The target is the 2-oxoglutarate-acceptor oxidoreductase subunit OorD from Campylobacter.

Target sequence: MSENESQRAIWTDESRCKACNICVSVCPSGAIAMRQDEGAVQGMMIDVVDEGACIGCRECELHCPDFAIFVAPKGFKFARLSSQAREMAEKIKNNNFMKPKDA

Starting nanobody, numbered sequentially along its chain: QWQLVESGGGLVQAGGSLRLSCTASGFTSPIIFMGWYRQTAGNEREWVALIYSYGTIYYADSVKGRFTISRDNAKNTVYLQMNSLKPEDTAVYYCTAQTLDREYYYSYKYWGQGTPVTVSS

Co-folded model of the target and the binder:
């Protein structure tokens, strides 16, 4: 079975997400953040900003009260948690849960 | 009034061991994880270890196999057992805590004042 071609580490259901920041708060790696979304009721929406940084811990999935975020099954090859990923996770949380601009 | 109180730093010869402690108190929101960072002169803080409230643990590659993070839930205290210390481990070590308030959706990161560790060759 080909395991790499269409698989995602982490994905969301935006119709359920209320932009409560819980998943971003618990994420260790900076794989997810909020984005501004004028079409969303809260003006914000969950976003997968670095899928390759996901380590498969499932903290986001376990803590989402609206069942709006999902992690691949245990057979998926997740990243290891790096110091760079830890730093990005902290920058996101310190930037109103949004990914900082590179400039 | 929240506190993160670190202890256990000091001077040790290469190959030796130290155990750092960090006791959290006075937090009004649940702590979702605690961890350790370290900082050498002229550099940014470097992540060392992370422990979630459930007990799930992660380490930076540079310390894996030599350092062990643990928690005593009864004392709300996190430990970092540092074995096989190298001169490159010389740094100020900072305890951190991340809180989450699910009612109001606040999440804050808190830092200890730091505890110096010197590993002499």
């Amino acid at each position: 079975m080909s395991e790499n071609e269409s698989q995602r580490a982490i994905w969301t259901d935006e119709s359920r997400c209320k932009a409560c920041n819980i998943c971003v708060s618990v994420c260790p790696s900076g794989a997810i953040a909020m984005r501004q979304d004028e079409g969303a009721v809260q003006g914000m929406m969950i976003d997968v900003v670095d899928e390759g940084a996901c380590i498969g811990c499932r903290e986001c999935e376990l803590h989402c009260p609206d069942f709006a975020i999902f992690v691949a099954p245990k057979g998926f090859k997740f990243a290891r948690l790096s110091s760079q990923a830890r730093e990005m996770a902290e920058k996101i949380k310190n930037n109103n849960f949004m990914k900082p601009k590179d400039a | 009034q929240w506190q993160l109180v670190e202890s256990g730093g000091g001077l040790v010869q290469a190959g030796g061991s130290l155990r750092l402690s960090c006791t959290a108190s006075g937090f009004t929101s649940p702590i979702i994880f605690m961890g350790w960072y370290r900082q050498t002169a002229g550099n940014e803080r470097e992540w060392v270890a992370l422990i979630y409230s459930y007990g799930t643990i992660y380490y930076a590659d540079s310390v894996k196999g030599r350092f062990t993070i643990s928690r005593d839930n009864a004392k709300n205290t996190v430990y970092l057992q540092m074995n096989s210390l190298k001169p490159e481990d010389t740094a100020v070590y900072y305890c951190t805590a991340q809180t989450l308030d699910r009612e109001y959706y606040y999440s804050y990161k808190y830092w200890g004042q730091g505890t110096p560790v010197t590993v002499s060759s």

All structures and changes in binding described here come from computation, not from measurement.

The first mutant, I32W+K109A, is expected to be a far weaker binder than the starting design. Before the edits, I32 in CDR1 rests against target V26, while K109 in CDR3 forms a salt bridge with target E90 but lies near the like-charged target R86. The mutant cannot be placed reliably, so the effect of the bulky tryptophan cannot be separated from that of the missing charge.

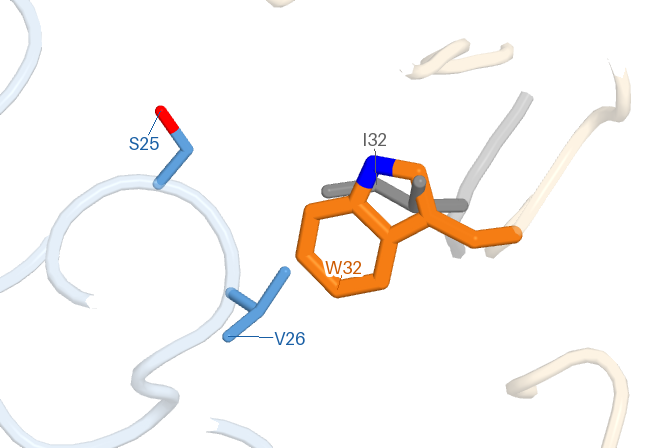
I32W beside target S25 and V26, with the old side chain in gray, the new one in orange and target residues in blue. Dashes in these pictures mark polar contacts in a single prediction; only those that persist from model to model count as bonds in the text.

Y54L+T56N, in CDR2, brings a predicted gain and becomes the running best. Binder residue 54 only grazes target E59 and H63, whether tyrosine or leucine. Binder T56 scarcely reaches target E59, whereas asparagine forms a hydrogen bond with it. An amide donor suits a carboxylate and plausibly helps, although neither edit is tested alone.

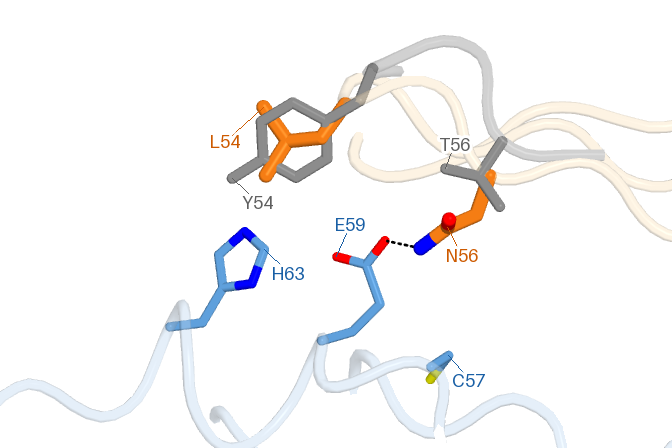
Y54L+T56N with target C57, E59 and H63.

Adding I32T+Y58F is predicted to diminish binding greatly. In the running best, binder I32 meets target V26, and binder Y58 lies against target I55 and L81. Threonine puts a polar group at the first nonpolar contact, and phenylalanine removes a hydroxyl at the second. No dependable complex emerges to show which matters more.

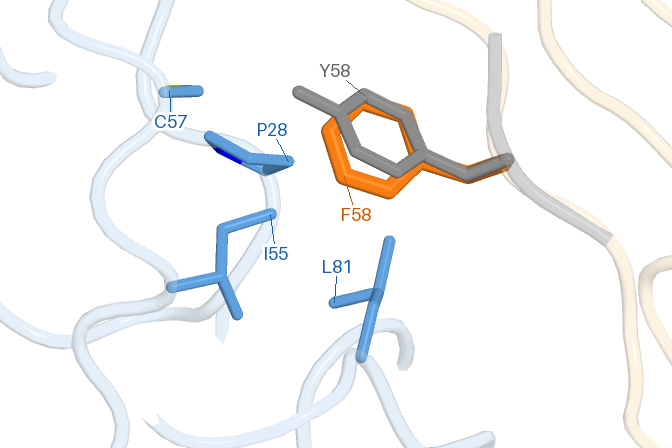
Y58F, overlaid on the earlier pose, with target P28, I55, C57 and L81.

With Y52F+Y58L, predicted affinity falls steeply. Binder Y52, in CDR2, hydrogen-bonds to the backbone of target V26 and contacts target V26, P28 and E59. Phenylalanine cannot make that side-chain bond, and leucine at 58 offers target I55 and L81 less surface than a ring. Either could contribute, but the mutant's placement is uncertain.

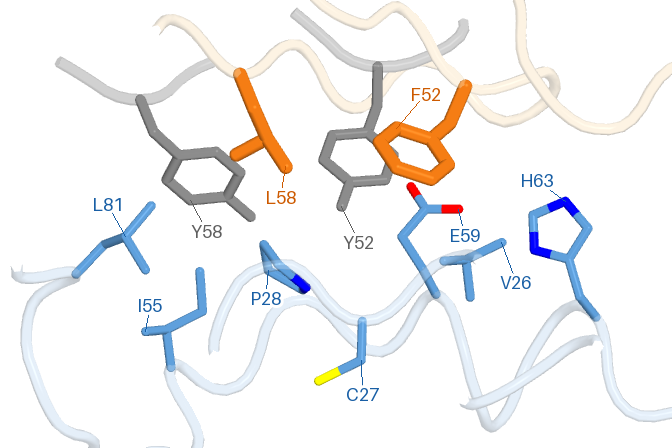
Y52F+Y58L with target V26, P28, I55, E59 and L81.

N56Q+R102H leaves predicted affinity about the same and is not carried forward. The longer glutamine exchanges the hydrogen bond to target E59 for one to the backbone of target C57. At position 102 in CDR3, both arginine and histidine merely brush target I22 and H63. Binder Q98 also gains a hydrogen bond to target K93, with no evident net benefit.

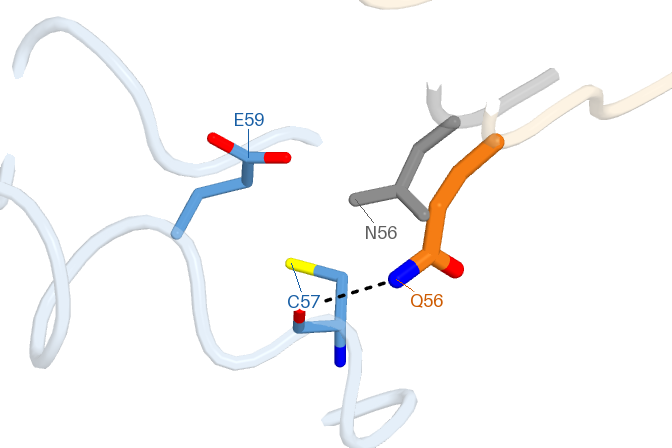
N56Q with target C57 and E59.

Y52L+S107H+K109Y is predicted to boost binding, and all three edits enter the running best. Leucine at 52 gives up the bond to target V26 and settles against target C57 and E59. In CDR3, residue 107 moves its contact from target F97 to S25. Tyrosine at 109 makes only glancing contacts, shedding both the salt bridge to target E90 and the like-charge approach to target R86.

Elsewhere, binder F33 now lies against target V26 and E59, and framework Y37 hydrogen-bonds to target R86. Binder I32 and N56 lose their contacts with target V26 and E59, respectively, and binder E44 no longer sits near the like-charged target E87. The smaller residue at 52 may let F33 seat itself, though the three edits share the result.

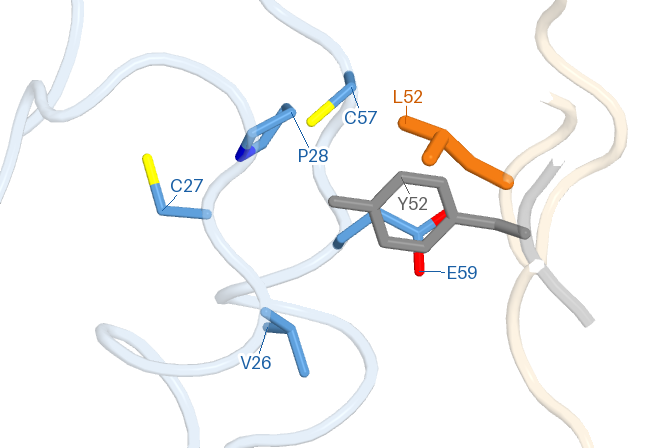
Y52L with target V26, P28, C57 and E59.

The double reversion L52Y+H107S gives a large predicted loss. The binder shifts, and its restored tyrosine lies against target W11 and bonds to the backbone of target V71, in place of leucine's contacts. Residue 107 leaves target S25 and only skims target L62. Binder F33 loses its packing and binder S53 its backbone bond to target E59, suggesting that the arrangement around this glutamate matters.

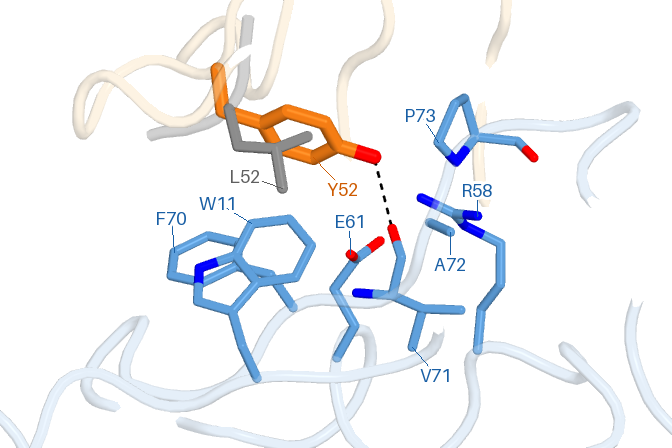
L52Y in an overlay of the two binders, with target W11, R58, E61, F70 and V71.

P30I+L52Y is expected to be a much weaker binder. P30, in CDR1, has no lasting contact with the target, though replacing a proline could loosen the loop. Tyrosine at 52 again replaces the leucine that fits against target C57 and E59. Without a trustworthy model of the complex, the cause remains open.

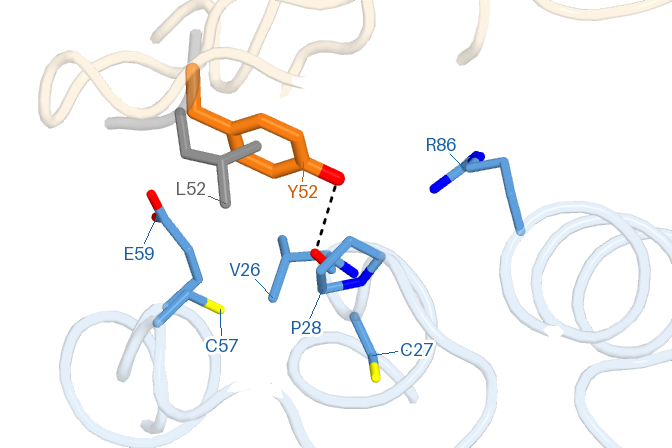
L52Y with target V26, C27, P28, C57 and E59.

Predicted affinity falls sharply for P30I+L52Y+H107S. Here binder Y52 contacts target P28 and E59, while binder I30 and S107 make only faint contact with target H63 and S25, respectively. Binder I32 now meets target V26 and H63, and binder Y109 bonds to target K93. These additions apparently fail to offset the loss of binder F33's packing and of a salt bridge between framework D61 and target R80.

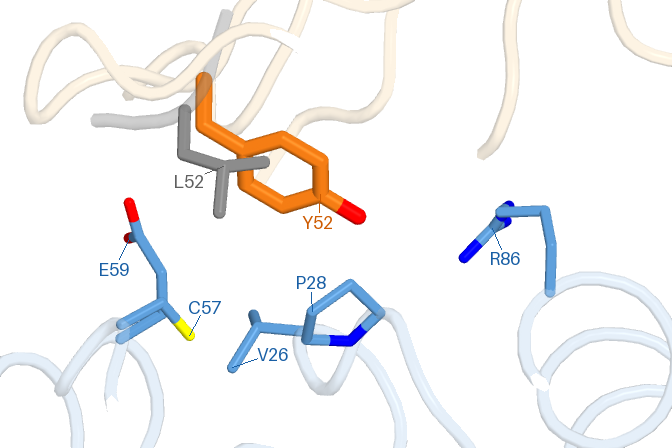
L52Y with target V26, P28, C57, E59 and R86.

L52Y+Y109A is predicted to diminish binding severely. Tyrosine at 52 recovers its bond to the backbone of target V26, alanine at 109 makes no persistent contact, and binder Y37 gains a bond to target E90. Yet binder F33 again loses target V26 and E59, and binder S53 its backbone bond to the latter. All four mutants restoring Y52 fare far worse, and F33 loses its packing in the three that can be placed. This implicates the tyrosine, although it never changes alone.

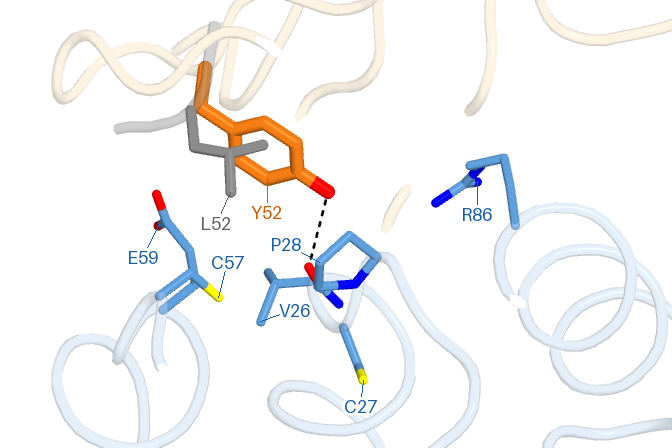
L52Y among target V26, C27, P28, C57, E59 and R86.

For F33W+S53G, the result is a large predicted loss. In the running best, binder F33 spans target V26 and E59, while binder S53 hydrogen-bonds to target E59 and H63 and adds a backbone bond to that same glutamate. Tryptophan may be too large for the space, and glycine removes the hydroxyl while making CDR2 more flexible. Both explanations are tentative, since the mutant has no well-defined placement.

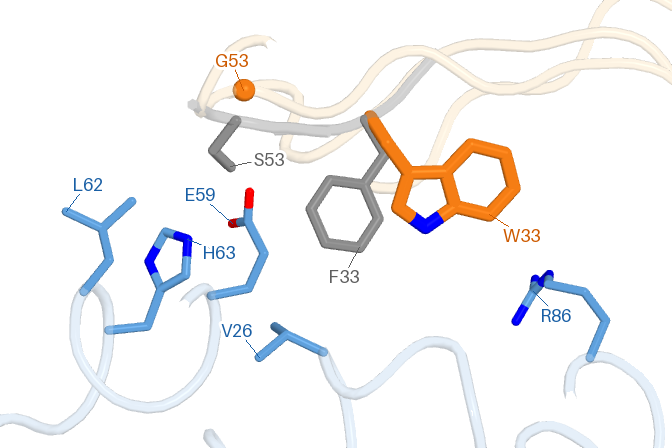
F33W+S53G, overlaid on the earlier pose, with target V26, E59, L62 and H63.

H107S+Y109A is expected to be a stronger binder and becomes the running best. Histidine at 107 rests on target S25, which serine only grazes. Tyrosine at 109 brushes target R86, E90 and K93, whereas alanine keeps no stable contact. No new interaction appears, so the contacts do not explain the gain. Each edit previously accompanied L52Y in a large predicted loss, which adds to the suspicion on that tyrosine.

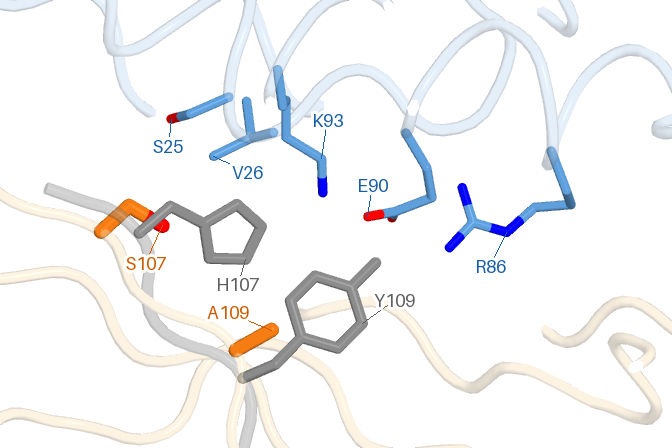
H107S+Y109A with target S25, V26, R86, E90 and K93.

With L52H+S107Q, predicted affinity falls far below that of the running best. The binder adopts a different pose: residue 52 leaves target C57 and E59 for target W11 and F70, and glutamine at 107 lies along target R58 and hydrogen-bonds to it. The new contacts seem a poor substitute for the arrangement made with leucine and serine.

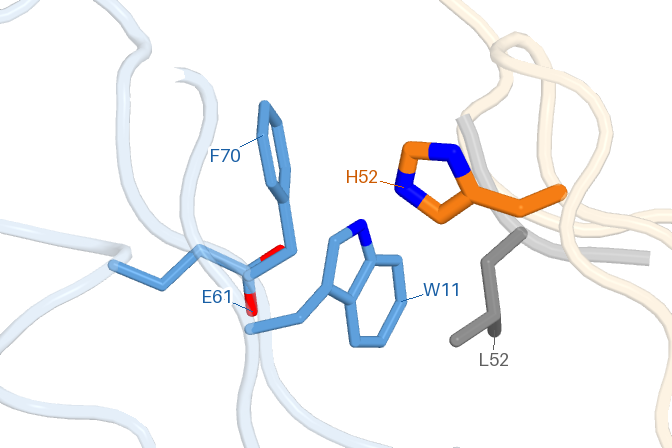
L52H in an overlay of the two binders, with target W11, E61 and F70.

Y58F+L100I produces a large predicted loss. Binder residue 58 still lies against target I55 and L81, and residue 100 in CDR3 still meets target I22 and H63, so the contacts offer no explanation. The tyrosine hydroxyl or the branching of leucine may matter, but the pair does not distinguish them.

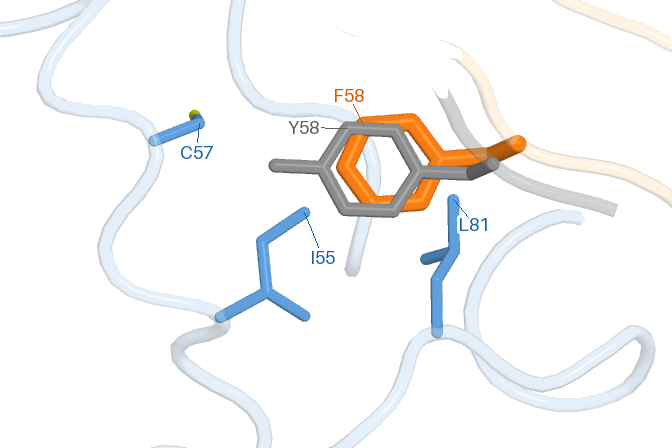
Y58F with target I55, C57 and L81.

L54E+Y58L+R102S is expected to be a far weaker binder. In the running best, binder L54 now lies against target R58 and L62, and binder R102 rests on target H63 and bonds to its backbone. Glutamate at 54 keeps the contact with target L62 and the backbone bond to target E59, but loses target R58 and may be disfavored beside the acidic E59. Leucine at 58 retains the tyrosine's partners, while serine at 102 disengages. The pose also shifts and binder S53 loses its bond to target H63, so no single edit can be blamed.

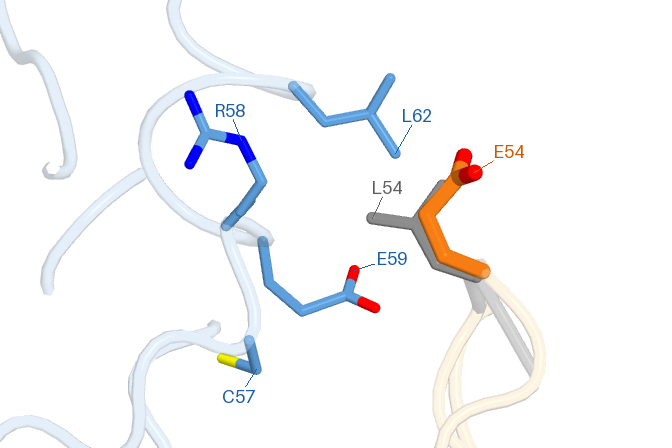
L54E with target C57, R58, E59 and L62.

F33A+S107A is predicted to diminish binding greatly, and no reliable complex is obtained. Alanine at 33 removes the ring covering target V26 and E59, whereas the serine replaced at 107 has only a marginal contact with target S25. Loss of the ring is the likelier cause, though it is not isolated.

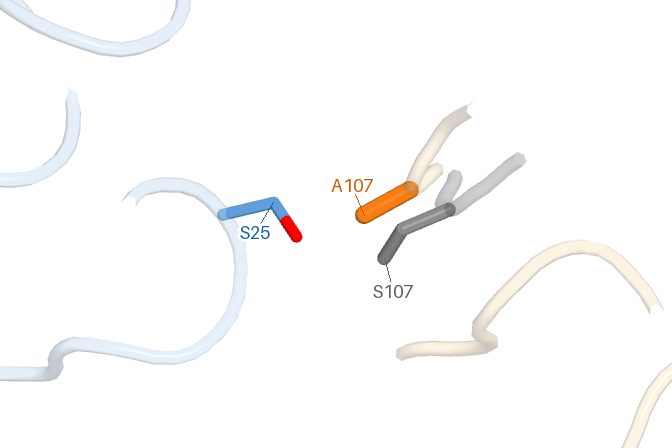
S107A, overlaid on the earlier pose, with target S25.

The best design overall is therefore the one reached with H107S+Y109A. It differs from the start by Y52L+Y54L+T56N+K109A, has a confidently modelled interface, and is expected to be a far stronger binder than the starting nanobody.

Its sequence is: QWQLVESGGGLVQAGGSLRLSCTASGFTSPIIFMGWYRQTAGNEREWVALILSLGNIYYADSVKGRFTISRDNAKNTVYLQMNSLKPEDTAVYYCTAQTLDREYYYSYAYWGQGTPVTVSS

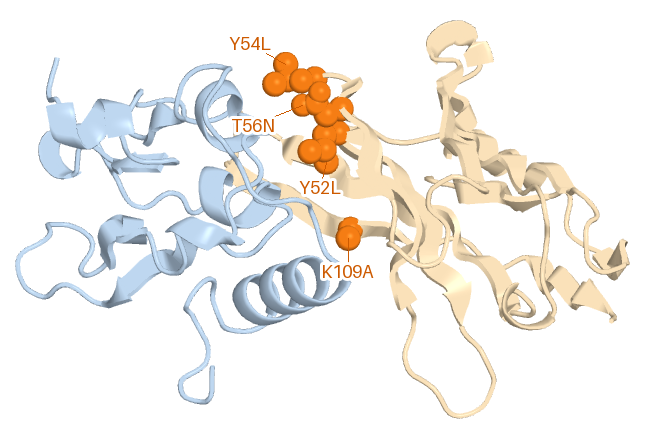
The whole final complex, with the target in pale blue, the binder in pale orange and side chains that differ from the start as orange spheres.

The predictions favor a binder that surrounds target E59 with both packing and hydrogen bonds. On the binder, this means phenylalanine at 33 against target V26 and E59, leucine at 52 against target C57 and E59, and serine at 53 bonding to target E59 and H63. Leucine at 54 adds a backbone bond to the glutamate and covers target R58 and L62. Either asparagine or glutamine appears acceptable at 56.

Around this center, the favored design covers nonpolar target surface with large side chains: binder Y58 on target I55 and L81, binder L100 on target I22 and H63, and binder Y105 on target C20 and I22. Framework W47 lies across target L81 to S83 and R86, and binder L50 also meets that arginine. Polar links join binder Y37 to target R86, binder D61 to target R80, and binder Q98 and R102 to the backbones of target S25 and H63. Small residues are preferred at binder positions 107 and 109, as a serine and alanine pair, and a salt bridge to target E90 appears dispensable.

The predictions argue most consistently against returning to tyrosine at binder position 52. With less certainty, because the edits come in combinations, they also disfavor other rings at 52, resizing binder F33, replacing binder I32, Y58 or L100, removing the hydroxyl of binder S53, and placing an acid at 54.